The target was a DUF5830 family protein from Natronomonas.

Target sequence: MDESENPVELGVQLLARLEDAELALPDVIDRIETITTHPETTRAILEEAEKRGHITREGDTVKPAGGQFLSFESEVVSREGDFECRRCGASISTGYFMKLEAGEHGPFGSSCIRKVTGRE

Starting minibinder sequence: MKLKKIKLYLDSSDDETLTISPDDEEFKEILEALDSGKAEQVDGNPNIYRFKWFIEDDGTKTKYYYRVYPDKDKETATVDIFHLSSEKLKR

Here is the predicted structure of the unmutated complex.
Amino acid sequence: MDESENPVELGVQLLARLEDAELALPDVIDRIETITTHPETTRAILEEAEKRGHITREGDTVKPAGGQFLSFESEVVSREGDFECRRCGASISTGYFMKLEAGEHGPFGSSCIRKVTGRE
Amino acid sequence: MKLKKIKLYLDSSDDETLTISPDDEEFKEILEALDSGKAEQVDGNPNIYRFKWFIEDDGTKTKYYYRVYPDKDKETATVDIFHLSSEKLKR
Repeated sequence: MDESENPVELGVQLLARLEDAELALPDVIDRIETITTHPETTRAILEEAEKRGHITREGDTVKPAGGQFLSFESEVVSREGDFECRRCGASISTGYFMKLEAGEHGPFGSSCIRKVTGRE
Repeated sequence: MKLKKIKLYLDSSDDETLTISPDDEEFKEILEALDSGKAEQVDGNPNIYRFKWFIEDDGTKTKYYYRVYPDKDKETATVDIFHLSSEKLKR
């Protein structure tokens, strides 16, 4: 299958791995925007992640379920190249990618992949 | 902001959008919210703005969250509106 085939599933899996105890809805959407800025897709990600129990919304606060954090040693790979970080747009020579079930998500700089997952 | 057109994505889940112009009240309200200084730029993506908005109607206070995605020419923007909560303020 095409590695870009299912941005909704990719987003849901990202939200399943968040390490934050809670965060504001705007911050969750910032992380989804590393995958998509299409409003319909963003809404589908939020709805499906909540339906599956990966997140809970309480007003403007989102609480990830937790307990499924990425292993940076086994579920993150780095590659050398000429990339733009999907979070901040900076040019980077080492790109970090999350290995999610739906596909790889990246590239990110090393600090940005920590911020996107809530490890930072 | 010199917007001439806004594409709205509303909280209803249809795949259709509304296109509004400066003559529409919703356009003026969004532009006023942007111009009032309430809007924040998104960290790492300064072209995107975000803000919250409260509307009271018939004793109900509804809280919305707006994200604004201006096009490169800054004459058109896409606005995504999320419903956050509704609360009855009185009896």

All structures and binding effects described here were computed, and none was measured.

## Candidate 1: D80N

D80N increased predicted affinity greatly and became the running best. On binder strand 5, Asp80 had formed a salt bridge with target Arg43 and rested against Pro39. Asn80 still touched both, now hydrogen bonding to Arg43 and the Pro39 backbone. An amide can donate a hydrogen bond where a carboxylate cannot, which may have outweighed the lost charge.

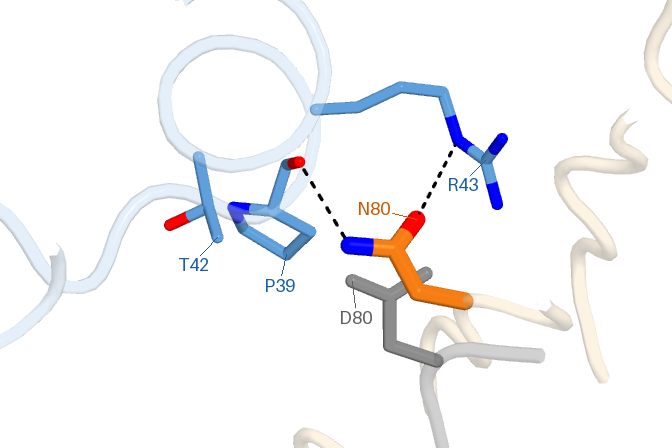
D80N is shown with the old side chain in gray, the new in orange, and target Pro39, Thr42 and Arg43 in blue. Dashes in these pictures mark polar contacts in a single prediction; the description keeps to bonds found in a majority of the models.

## Candidate 2: D11E + I48M

With D11E + I48M, both in binder loops, predicted affinity decreased. Asp11 had paired with target Arg43 and Arg57, whereas the longer Glu11 kept only Arg57. Binder position 48 shifted from target Thr37 to Glu33, and binder Asn80 lost its bond to the target backbone. Either mutation could have been responsible.

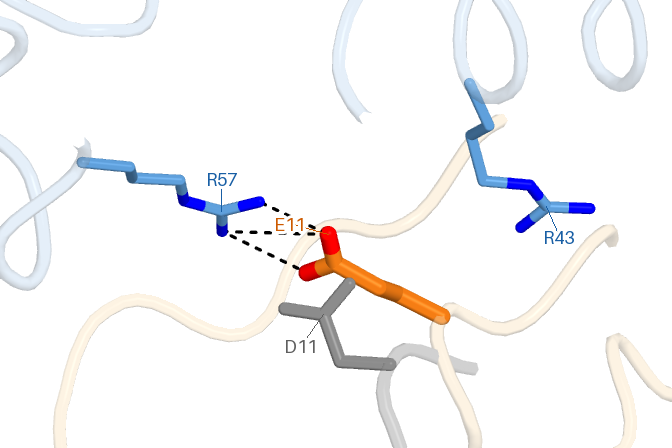
D11E is shown with target Arg43 and Arg57.

## Candidate 3: Y69N

Y69N decreased predicted affinity. On binder strand 4, Tyr69 had hydrogen bonded to target Glu33 and lain against Glu33 and Pro39. Asn69 only grazed target Thr37, and binder Asn80 again lost its bond to the target backbone. Asparagine was probably too short to replace the ring and its hydroxyl.

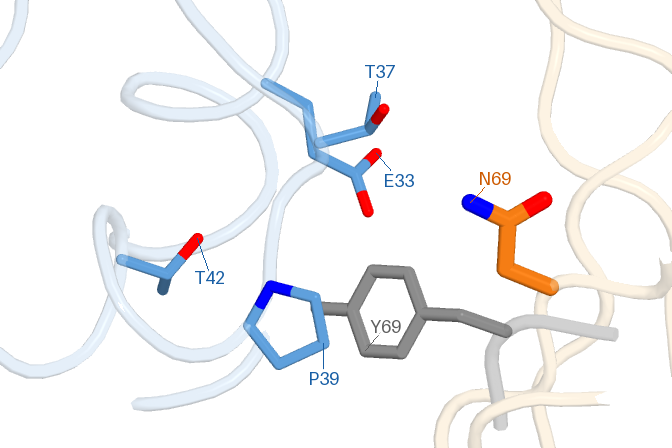
Y69N is shown with target Glu33, Thr37, Pro39 and Thr42.

## Candidate 4: D11N + K63E + Y69P + F82Q

D11N + K63E + Y69P + F82Q brought a large decrease in predicted affinity, and the binder could not be placed reliably. The mutations removed charges that had paired with target Arg43, Arg57 and Asp60, along with two aromatic rings. One, binder Phe82, had nestled among target Leu25, Ile29, Arg43 and Leu46. Proline may also have distorted strand 4, but no single cause was isolated.

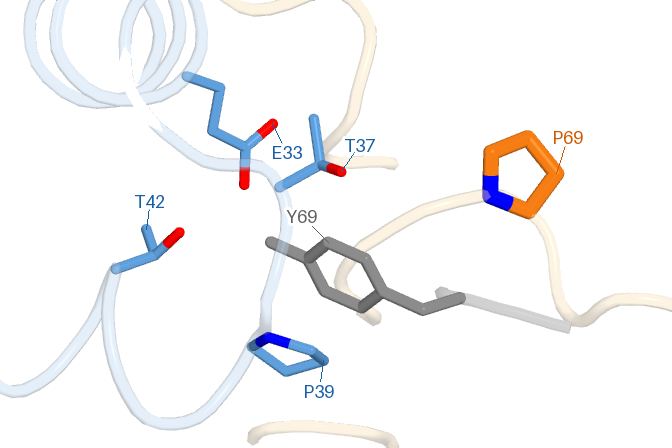
Y69P is overlaid on the earlier pose, with target Glu33, Thr37, Pro39 and Thr42.

## Candidate 5: R67N + H83E

After R67N + H83E, predicted affinity decreased sharply and the binding mode became uncertain. Binder Arg67, on strand 4, had lain across target Ile29 and paired with Asp30 and Glu33, a role asparagine seemed too short and neutral to fill. Binder His83, on strand 5, had made a backbone hydrogen bond with target Arg57, and its replacement may also have contributed.

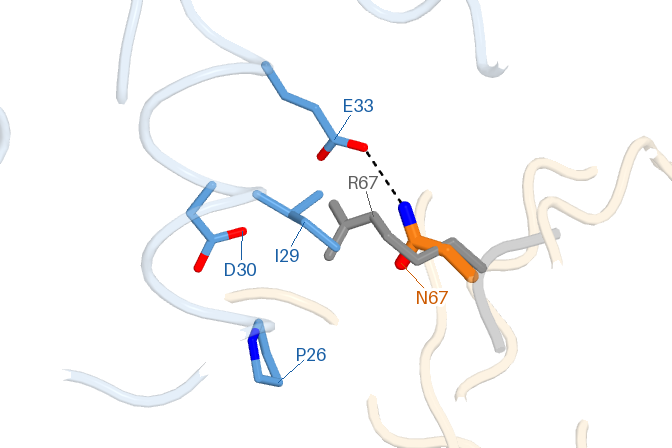
R67N is shown with target Pro26, Ile29, Asp30 and Glu33.

## Candidate 6: K52I

K52I alone decreased predicted affinity greatly, leaving no dependable model of the complex. Lys52, on binder strand 3, had formed a salt bridge with target Asp60. Isoleucine cannot pair with a carboxylate, so the lost attraction was a plausible cause.

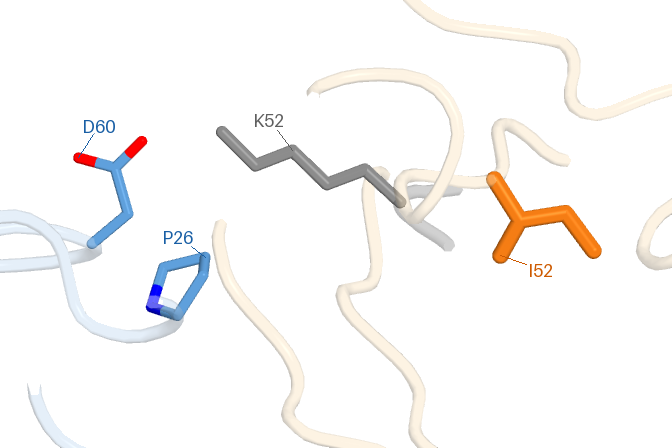
K52I is shown with target Pro26 and Asp60.

## Candidate 7: L10M + N45G + Y69V + L84R

For L10M + N45G + Y69V + L84R, the decrease in predicted affinity was large, and no convincing placement emerged. Binder loop residues Leu10 and Asn45 had only brushed the target, while Tyr69 had engaged target Glu33 and Pro39, and Leu84 had leaned on target Asp60. The latter two positions were the likelier causes.

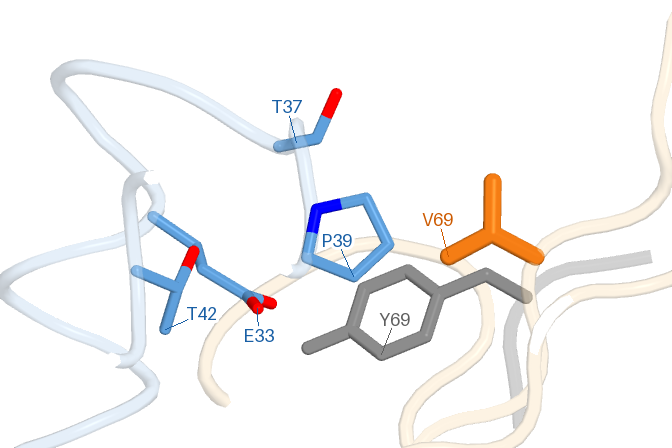
Y69V is overlaid on the earlier pose, with target Glu33, Thr37, Pro39 and Thr42.

## Candidate 8: F82L

F82L, on binder strand 5, decreased predicted affinity steeply. Phe82 had reached target Leu25, Ile29, Arg43 and Leu46, but Leu82 retained only Ile29. Binder Tyr9 and Asn80 also lost hydrogen bonds. This largely nonpolar patch apparently needed the breadth of the ring as well as its hydrophobicity.

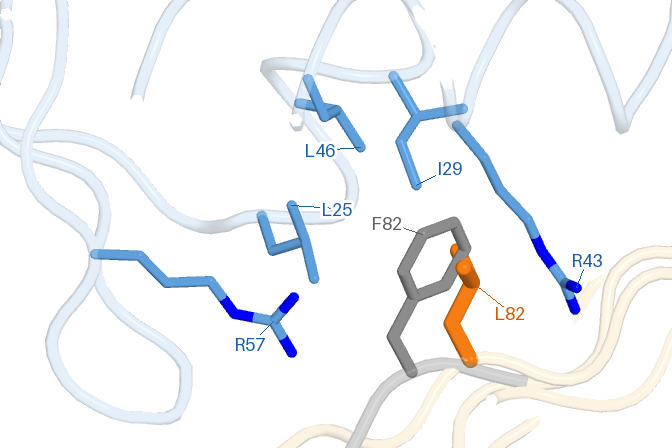
F82L is shown with target Leu25, Ile29, Arg43, Leu46 and Arg57.

## Candidate 9: D43G + R50H + I81L + L84G

Together, D43G + R50H + I81L + L84G increased predicted affinity and joined D80N in the running best. Binder loop position 43 stayed at the fringe, near target Arg87, and position 81 on strand 5 kept its backbone bond with target Arg43. R50H, on strand 3, gave up a salt bridge to target Asp30, while L84G left only faint contact with target Arg57 and Asp60. These contacts did not explain the gain.

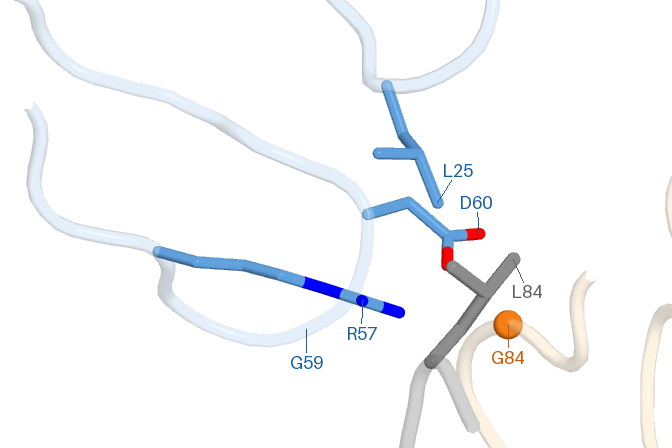
L84G is shown with target Leu25, Arg57, Gly59 and Asp60.

## Candidate 10: L10Q + V42D + N45F + F82M

L10Q + V42D + N45F + F82M decreased predicted affinity greatly and left the binder's position unresolved. In the binder loops, Leu10 had been peripheral, Val42 had touched target Asp30, and Asn45 had bonded to the backbone of target Arg87. A new acid beside Asp30 may have been repelled, and losing the binder's Phe82 ring probably hurt too.

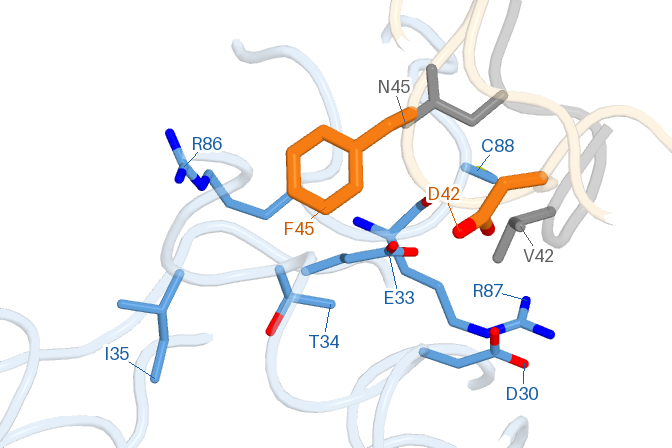
N45F + V42D is overlaid on the earlier pose, with target residues including Asp30, Glu33, Arg87 and Cys88.

## Candidate 11: D11Q + I48K + H83I + G84H

With D11Q + I48K + H83I + G84H, predicted affinity decreased. Binder Gln11 still touched target Arg43 but lacked the salt bridge, and binder Val42 and Asn45 lost contacts. Binder Lys48 traded packing on target Glu33 and Thr37 for a salt bridge with Glu33, while His84 reached target Leu25, Pro26 and Asp60. The new contacts apparently did not repay the losses.

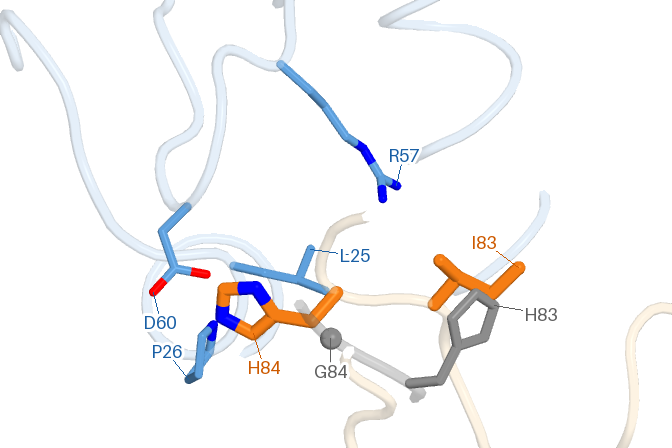
G84H + H83I is shown with target Leu25, Pro26, Arg57 and Asp60.

## Candidate 12: H83L + G84L

H83L + G84L gave an increase in predicted affinity and entered the running best. Binder Leu83 kept the backbone bond with target Arg57, and the restored Leu84 again rested on target Asp60. Binder Asp11 switched from target Arg43 to Arg57, and Tyr9 regained a hydrogen bond to target Glu40. Leucine may have steadied the strand better than glycine, although neither mutation was tested alone.

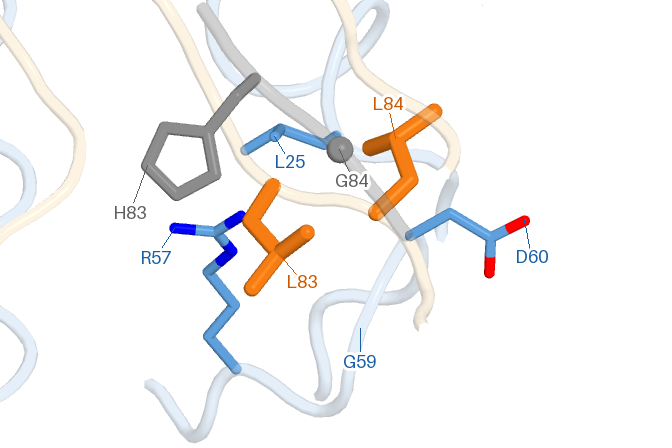
G84L + H83L is shown with target Leu25, Arg57, Gly59 and Asp60.

## Candidate 13: K5L

K5L decreased predicted affinity. Neither side chain at this site on binder strand 1 touched the target consistently. A salt bridge between binder Asp15 and target Arg43 disappeared, but the contacts offered no direct explanation.

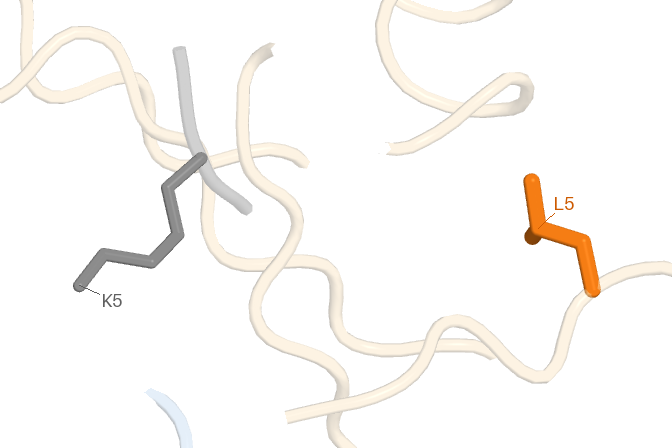
K5L is shown with the old binder overlaid on the new pose and no target residue near enough to draw.

## Candidate 14: N45R + L84V

N45R + L84V led to a decrease in predicted affinity. Binder Asn45 had skimmed target Glu33 and Thr37, whereas Arg45 bonded to the backbones of target Glu33 and Arg86. Binder Val84 kept target Asp60 and added Gly59. Losses elsewhere may have mattered more, since binder Asp15 parted from target Arg43, and binder Phe82 from target Arg57.

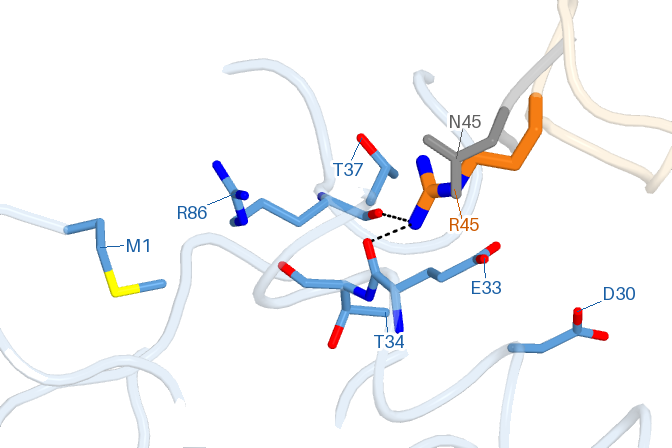
N45R is shown with target residues including Glu33, Thr37 and Arg86.

## Candidate 15: L84R

On its own, L84R decreased predicted affinity sharply, with no trustworthy binding mode. Binder Leu84 had sat against target Asp60, yet an opposite charge there did not help. The long, strongly hydrated arginine may have fitted poorly.

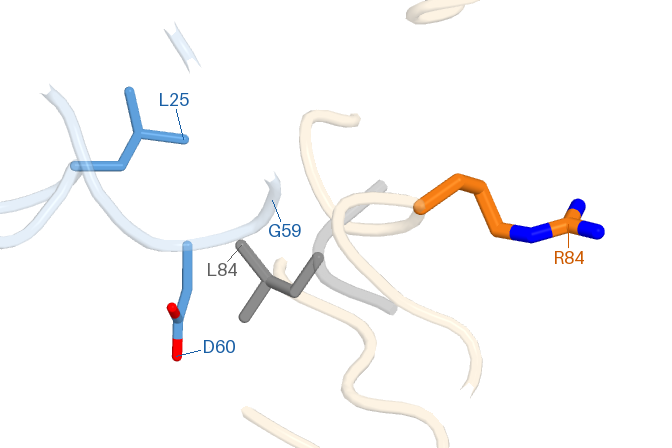
L84R is overlaid on the earlier pose, with target Leu25, Gly59 and Asp60.

## Candidate 16: I48Q

I48Q produced a large decrease in predicted affinity. This binder loop position exchanged packing against target Thr37 for a hydrogen bond to Glu33, and binder Phe82 lost touch with target Arg57. Nonpolar contact may have suited the site better, though the contacts did not account for so large a change.

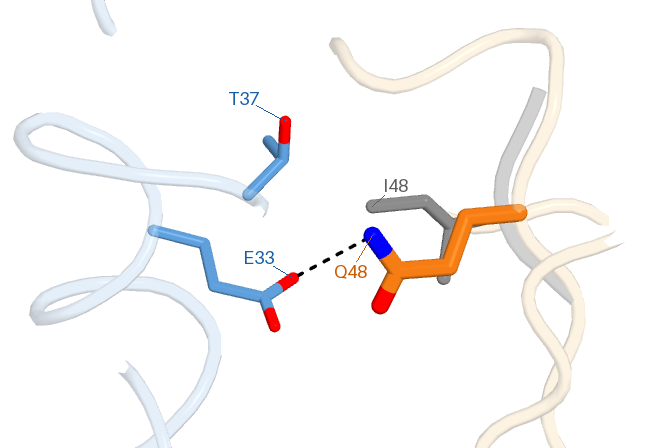
I48Q is shown with target Glu33 and Thr37.

## The best design and what the predictions favored

Candidate 12 was the best overall, carrying D43G + R50H + D80N + I81L + H83L. Its predicted affinity was greatly increased over the start, and its interface was modelled with confidence.

Final sequence: MKLKKIKLYLDSSDDETLTISPDDEEFKEILEALDSGKAEQVGGNPNIYHFKWFIEDDGTKTKYYYRVYPDKDKETATVNLFLLSSEKLKR

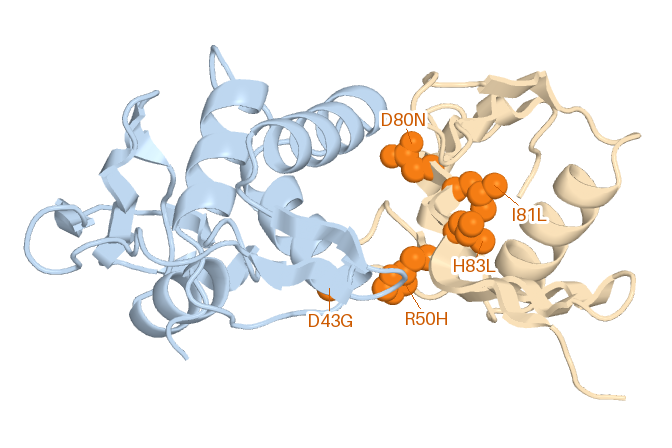
The final complex is shown with the target in pale blue, the binder in pale orange, and side chains that differ from the start as orange spheres.

The predictions favored an interface built on binder strands 4 and 5. Single mutations supported phenylalanine at 82 over target Leu25, Ile29 and Leu46, tyrosine at 69 against target Glu33 and Pro39, and a neutral amide at 80 bonding to target Pro39 and Arg43. They also supported nonpolar Ile48 and Leu84 on the binder, facing target Thr37 and Asp60, and lysine at 52, although its salt bridge was absent from the final model. Evidence for binder Arg67 at target Asp30 and Glu33, and for binder Asp11 near the target arginines, came only from combined mutations.

The predictions disfavored replacing the rings at binder positions 69 and 82, placing arginine at 84, or trading Ile48 for a longer or polar side chain. They often failed to reward an added hydrogen bond or salt bridge when existing packing was lost along the way.